Side-chain choices in a minibinder for a molybdopterin synthase subunit

The surface this binder covers is a patch of beta strands and neighboring loops, where aromatic and aliphatic side chains lie among polar and charged ones. It belongs to the molybdopterin synthase sulfur carrier subunit from Gammaproteobacteria. The binder is a helical protein of 94 residues.

Target sequence: MTINVLFFAAFKEQLDCAELQIEAATVQTVADLQSMLIAKGDTWNKVLNTPSLLTAVNHTMVDSEYEIKAGDEVAFFPPVTGG

Starting binder, the first lead: SLKNRISMYFKKLADLFKEADELKKYTEKDLIEKIRDLAEKYGKGLSESKKEYLFNQGILMLYRFEEKGYEKVAKEIEYIINNKVDKIYEKLKN

Folding the sequences together gives this model.
């Protein structure tokens, strides 16, 4: 039972990772998922601690307290700067 | 109503991505600017943070369009219109 995690824009490039799968039983919330990914290494820590990081679950933006379920698609992406 | 404007915002996003797909002339920067214009138009009267929510929702759909193409993102937008407008409305009305 997995969760699909997607990275877009600069995050995809900086992590050299567009997608990965996480065992759903290992996380409860978006915050738990972020903490797990941050532990992967220095680059993951830097990217996922971006102050205005955006998160979506199943195509709709959510906050870090959102409860993840098996089969969910979770996306992390940076804010667009300027106009 | 706000619900109707949220629905229309997403419908116009789908129209934009259809045009981008058919014409092949817009850069990513062009599309970002057009999405911001849509978020301002359909978010008229909302706070700046709520307009930014609409804009960022549109940016997510842009990234989906770039990764999966128009046909897929159009179905994802239709799903949002049919299933998520009430949830988005509650987030924006407060």
């Amino acid at each position: 039972m997995t969760i699909n995690v997607l990275f877009f824009a600069a995050f995809k490039e900086q992590l050299d990772c567009a997608e990965l799968q996480i065992e759903a039983a290992t996380v409860q919330t978006v915050a738990d998922l972020q903490s797990m990914l941050i532990a992967k290494g220095d680059t993951w820590n830097k990217v996922l601690n971006t102050p205005s990081l955006l998160t979506a679950v199943n195509h709709t933006m959510v906050d870090s307290e959102y409860e993840i379920k098996a089969g969910d698609e979770v996306a992390f992406f940076p804010p667009v700067t300027g106009g | 109503s706000l619900k109707n404007r949220i629905s229309m915002y997403f419908k116009k996003l789908a129209d934009l991505f259809k045009e981008a797909d058919e014409l092949k002339k817009y850069t990513e920067k062009d599309l970002i600017e057009k999405i911001r214009d849509l978020a301002e138009k359909y978010g008229k009267g909302l706070s700046e943070s709520k307009k930014e929510y609409l804009f960022n929702q549109g940016i997510l759909m842009l990234y989906r369009f770039e990764e999966k193409g128009y046909e897929k993102v159009a179905k994802e937008i239709e799903y949002i219109i049919n299933n998520k407008v009430d949830k988005i409305y509650e987030k924006l009305k407060n």

Every structure and every effect on binding described here comes from a computer model's assessment of the interface, and none is measured.

1. What does F55Y + I59E do to the starting design? The candidate is predicted to bind far more weakly. Binder Phe55 and Ile59, in helix 3, both rest against target Val80, and with the edits no reliable complex emerges. A hydroxyl and a charge probably suit this nonpolar contact badly, though their shares cannot be separated here.

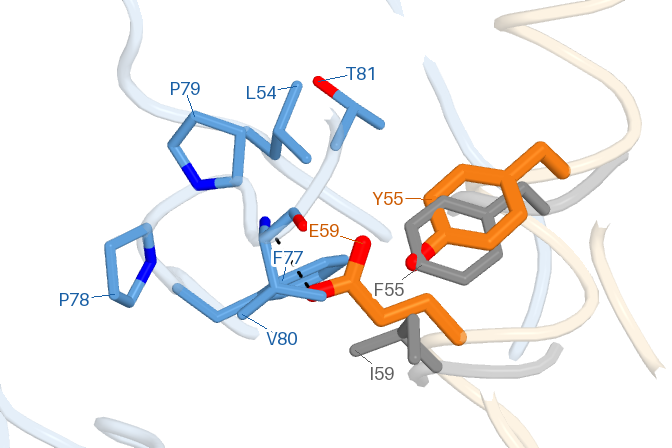
F55Y + I59E near target Phe77, Pro78 and Val80, with old side chains gray, new ones orange and target residues blue. Throughout, dashed lines are the polar contacts of just the one model drawn; some don't hold up in repeat predictions, and the text doesn't count them.

2. How does I59L + I80V fare? Predicted affinity is higher, and this becomes the current lead. Binder Leu59 keeps target Val80 and also reaches Phe77, while the binder's shortened residue 80 only grazes target His59. Binder Arg36 and Tyr53 gain hydrogen bonds to the target backbone. Leucine's shape may fit the hydrophobic patch better, but neither edit is tested alone.

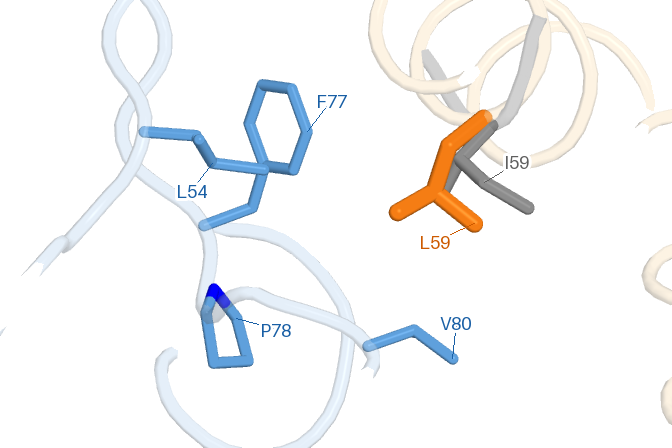
I59L beside target Leu54, Phe77, Pro78 and Val80.

3. What follows from Q57Y + Y63F? This is a much poorer predicted binder than the current lead. Binder Gln57 hydrogen-bonds to the backbone of target His59 and Met61, whereas tyrosine lies against that loop without the bonds. Binder Phe63 retains the contacts of Tyr63 with target Phe8, Ala9 and Phe77. The lost bonds are the likelier cause, although the missing hydroxyl could also matter.

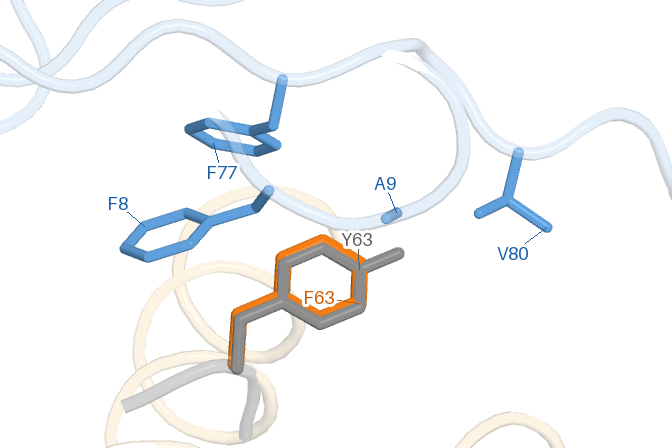
Y63F with target Phe8, Ala9 and Phe77.

4. Does F55Y + Y63E help or hurt? It is computed to be strongly unfavorable, leaving the binder without a dependable placement. In the current lead, Phe55 meets target Val80, and Tyr63 covers target Phe8, Ala9 and Phe77. Both edits add polarity at nonpolar contacts, which plausibly explains the result.

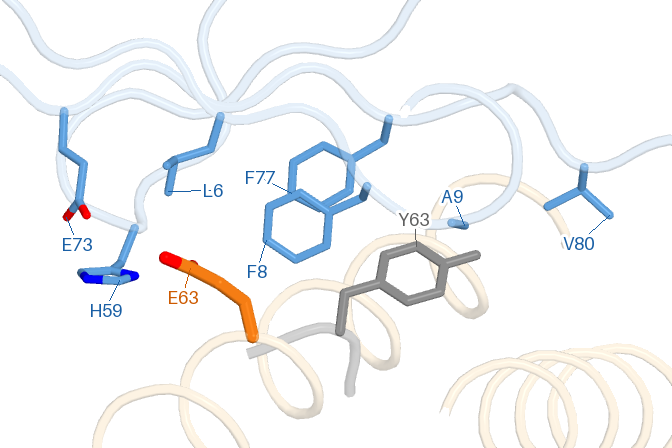
Y63E near target Phe8, Ala9, Glu73 and Phe77.

5. What is the effect of E76I? The predicted effect is positive, and the edit is carried forward. Binder residue 76, in helix 4, touches target His59 as either glutamate or isoleucine, but a nonpolar group may be cheaper to bury against the ring. Elsewhere, binder Ile88 gains contact with target Thr60, and binder Glu67 loses its salt bridge to target Lys12.

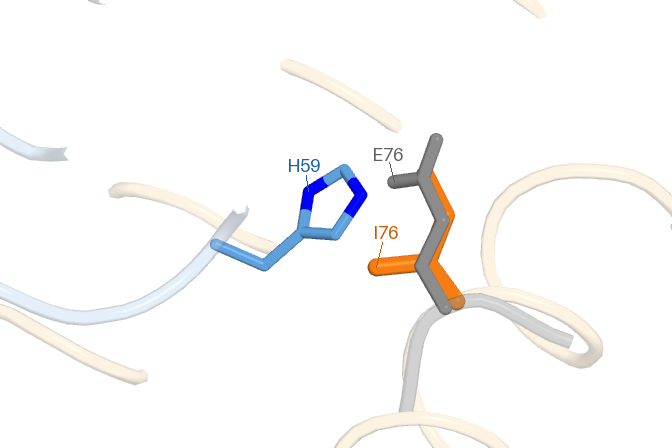
E76I next to target His59.

6. How does S7T compare with the current lead? Predicted affinity is about the same, and the edit is not kept. Binder residue 7 sits in helix 1, where neither serine nor threonine makes lasting contact with the target.

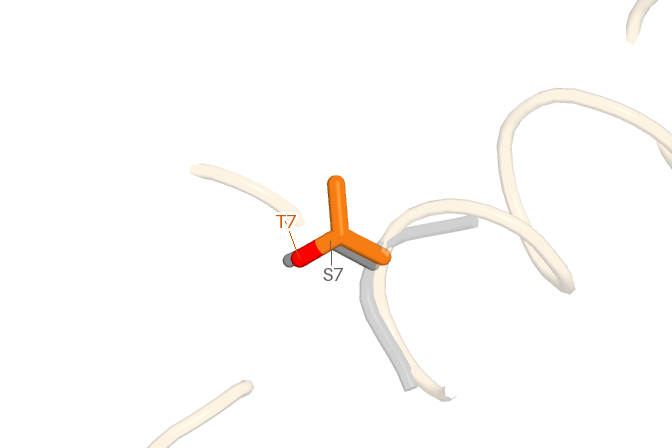
S7T, with no target residue near enough to be drawn.

7. What happens with Y79S? Predicted binding is essentially unchanged, so the current lead stands. Binder Tyr79, in helix 4, leans on target His59, and serine gives up that contact. It appears dispensable, perhaps because other binder side chains also surround the histidine.

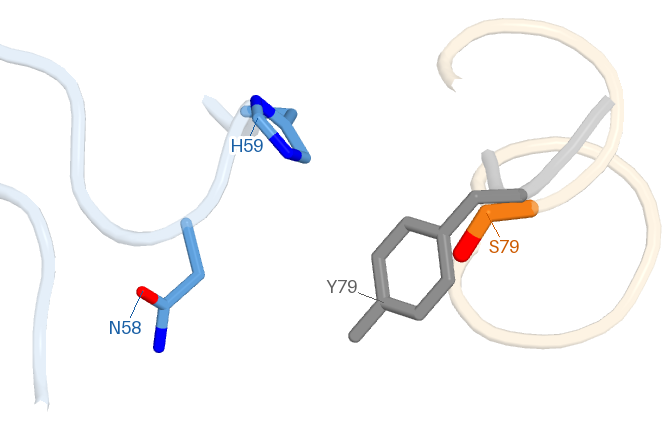
Y79S near target Asn58 and His59.

8. Which way does L60E move the design? The candidate is predicted to bind more weakly. Binder Leu60, in the middle of helix 3, nestles among target Phe8, Ala56, His59 and Phe77. Glutamate gains a hydrogen bond to that histidine, but loses Phe8 and brings its charge close to target Glu73. Burial of the charge and repulsion probably outweigh the new bond.

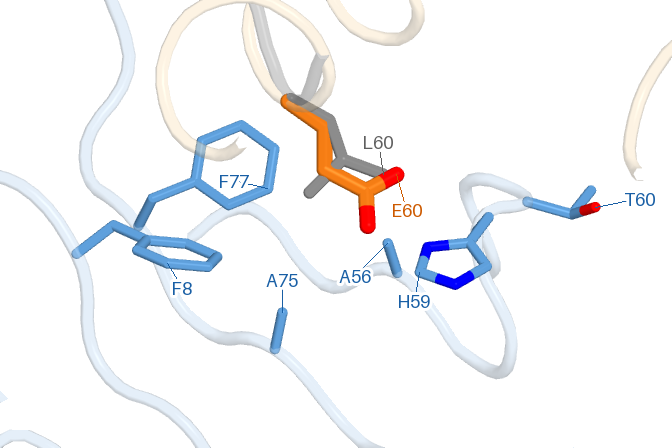
L60E among target Phe8, Ala56, His59 and Phe77.

9. What does F55Y do by itself? Predicted affinity is far lower. Binder residue 55 touches target Val80 with either ring, so the contacts do not explain the drop. The hydroxyl may be buried without a partner. This edit alone could account for much of the loss in candidates 1 and 4.

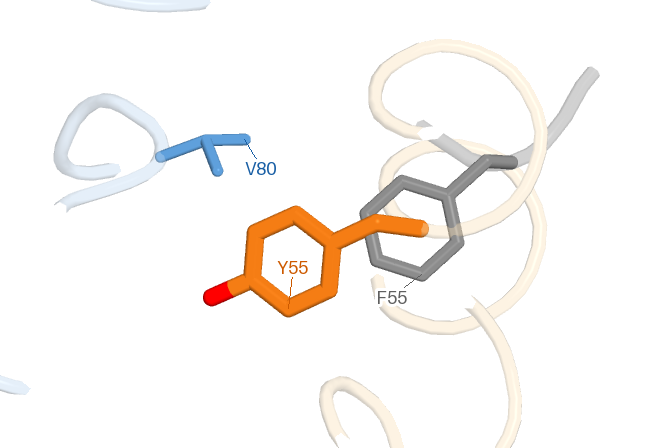
F55Y beside target Val80.

10. How does F10L + Y53R + R64Y turn out? It gives a better predicted binder, which becomes the current lead. Binder Arg53 keeps the hydrogen bond to the backbone of target Met61 and exchanges packing there for a salt bridge with target Asp63. Binder Tyr64 replaces a salt bridge to target Glu73 with hydrogen bonds to Glu73 and His59, and extends its packing from target Phe8 to Leu6 and His59. Binder residue 10 makes no steady contact in either form. The two interface edits probably supply the gain, but neither is isolated.

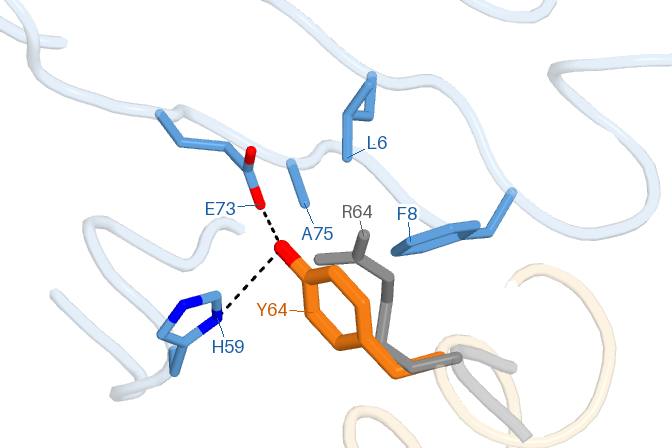
R64Y with target Leu6, Phe8, His59 and Glu73.

11. What comes of R53A + L60E? The predicted effect is strongly negative. Binder Ala53 loses the bonds to target Met61 and Asp63, while binder Glu60 loses contact with target Phe8 and Met61. The binder's own Met61 and Val80 also part from target His59. L60E is already unfavorable in candidate 8, and removing the arginine may compound it.

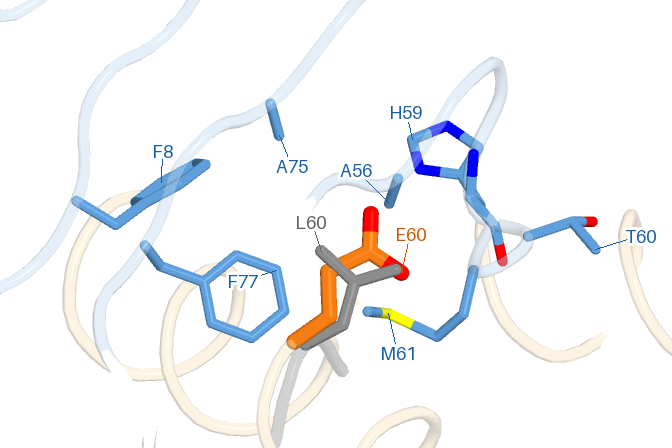
L60E near target Phe8, His59, Met61 and Phe77.

12. Where does R36Q + Q57N + Y63I leave the design? It is predicted to bind much more weakly, with no trustworthy bound arrangement. In the current lead, Arg36 bonds to the backbone of target Val80, Gln57 to that of target His59 and Met61, and Tyr63 covers the patch around target Phe8. Each replacement is shorter and may fail to reach its partners.

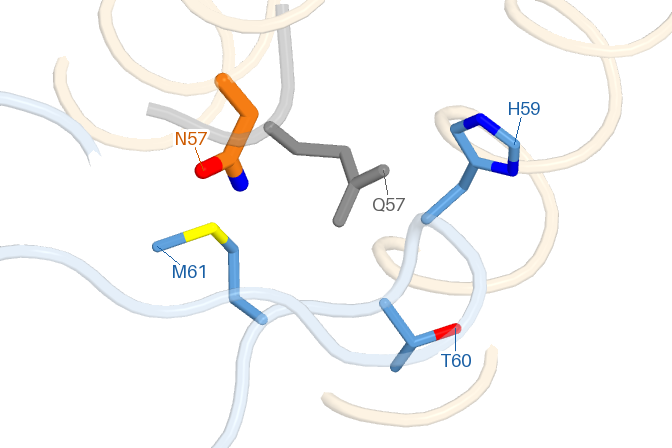
Q57N beside target His59, Thr60 and Met61.

13. What about I32R + Q57M + E67M? The combination is computed to be highly unfavorable, and the binder cannot be placed with confidence. Arginine puts a charge where binder Ile32, in helix 2, meets target Val80. Methionine can reproduce neither the backbone bonds of binder Gln57 nor the salt bridge from binder Glu67 to target Lys12, present again since candidate 10. Any of these could contribute.

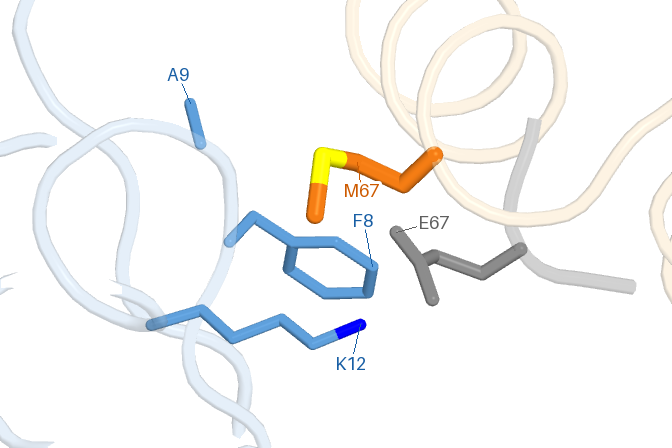
E67M near target Phe8, Ala9 and Lys12.

14. How does Y63I fare alone? The result is a far poorer predicted binder. Binder Ile63 still touches target Phe8 and Phe77 but misses Ala9. Farther off, binder Arg36 and Arg53 lose their bonds to the target backbone, and binder Phe55 leaves target Val80. The broad ring may help seat the whole helix in a way that a short, branched side chain cannot.

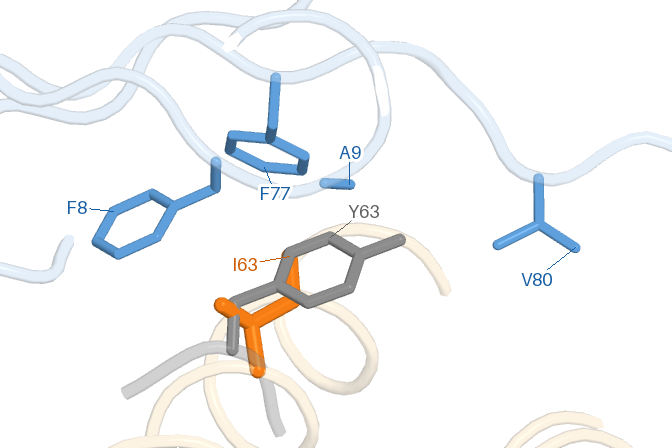
Y63I with target Phe8, Ala9, Phe77 and Val80.

15. What does R36S + Q57H + I88Y bring? Predicted affinity is lower. Binder Ser36 loses the bond to target Val80, and binder Tyr88 loses contact with target Thr60. Binder His57 still bonds to the backbone of target His59, but not to that of Met61. Salt bridges from binder Arg53 and Lys91 to target Asp63 also vanish, and the loss cannot be assigned to one edit.

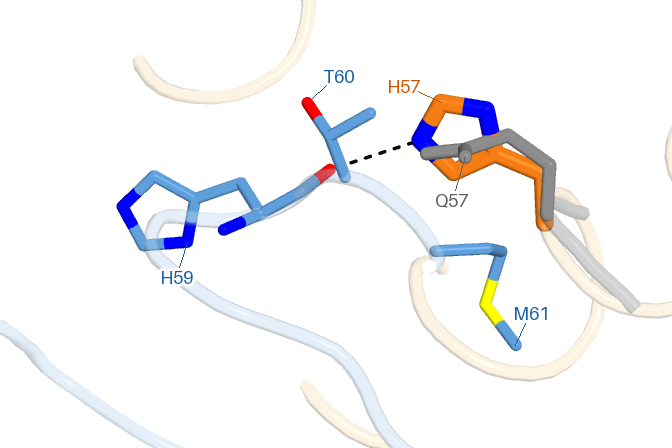
Q57H next to target His59, Thr60 and Met61.

16. Does N56I + Y79Q raise or lower predicted affinity? It lowers it. Binder Ile56, in helix 3, adds target Phe77 to its contacts with Leu54 and Met61, while binder Gln79 leaves target His59. Binder Lys84 gains a bond to the backbone of target Asn58, but binder Arg36 and Arg53 lose their polar links. Since position 79 tolerates serine, suspicion falls on Ile56, whose branching may shift the helix.

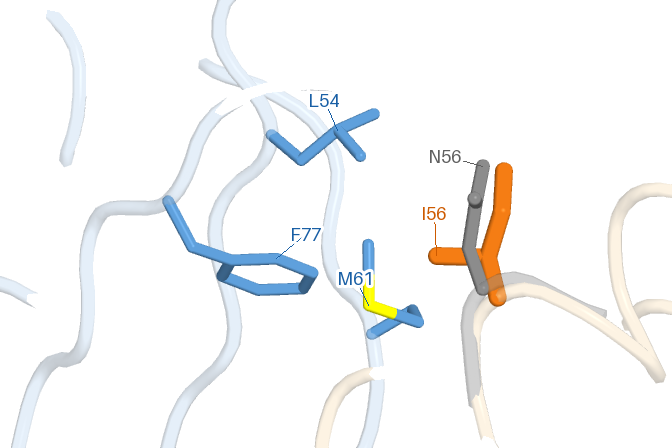
N56I among target Leu54, Met61 and Phe77.

The best design overall is candidate 10, which carries F10L + Y53R + I59L + R64Y + E76I + I80V. It is predicted to bind far more tightly than the start, and its interface is modelled with confidence.

Final sequence: SLKNRISMYLKKLADLFKEADELKKYTEKDLIEKIRDLAEKYGKGLSESKKERLFNQGLLMLYYFEEKGYEKVAKIIEYVINNKVDKIYEKLKN

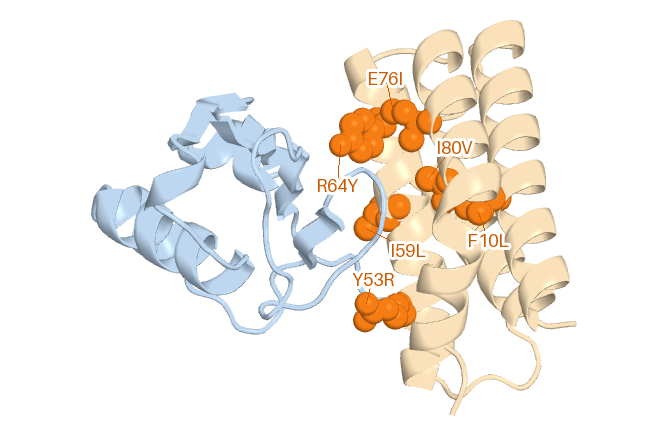
The whole final complex, with the target pale blue, the binder pale orange and side chains that differ from the start as orange spheres.

The predictions favor a binder whose helix 3 lays a hydrophobic face across target Phe8, Ala56, Phe77 and Val80. Single edits give the clearest support to binder Phe55, Leu60 and Tyr63 on that face, and to nonpolar Ile76 beside target His59. Binder Leu59 and Tyr64 extend the packing, though their support comes from combined edits.

Around this core, the predictions favor polar side chains long enough to reach the target's loops: binder Gln57 for the backbone of target His59 and Met61, binder Arg53 for target Met61 and Asp63, and binder Arg36 for the backbone of target Val80. These preferences also rest on combined edits. Binder positions 7 and 79 tolerate the single edits tried. The changes to avoid are a hydroxyl on the ring at binder position 55, a negative charge at 60, loss of the ring at 63 and, probably, any replacement at 57 that gives up its bonds to the target backbone.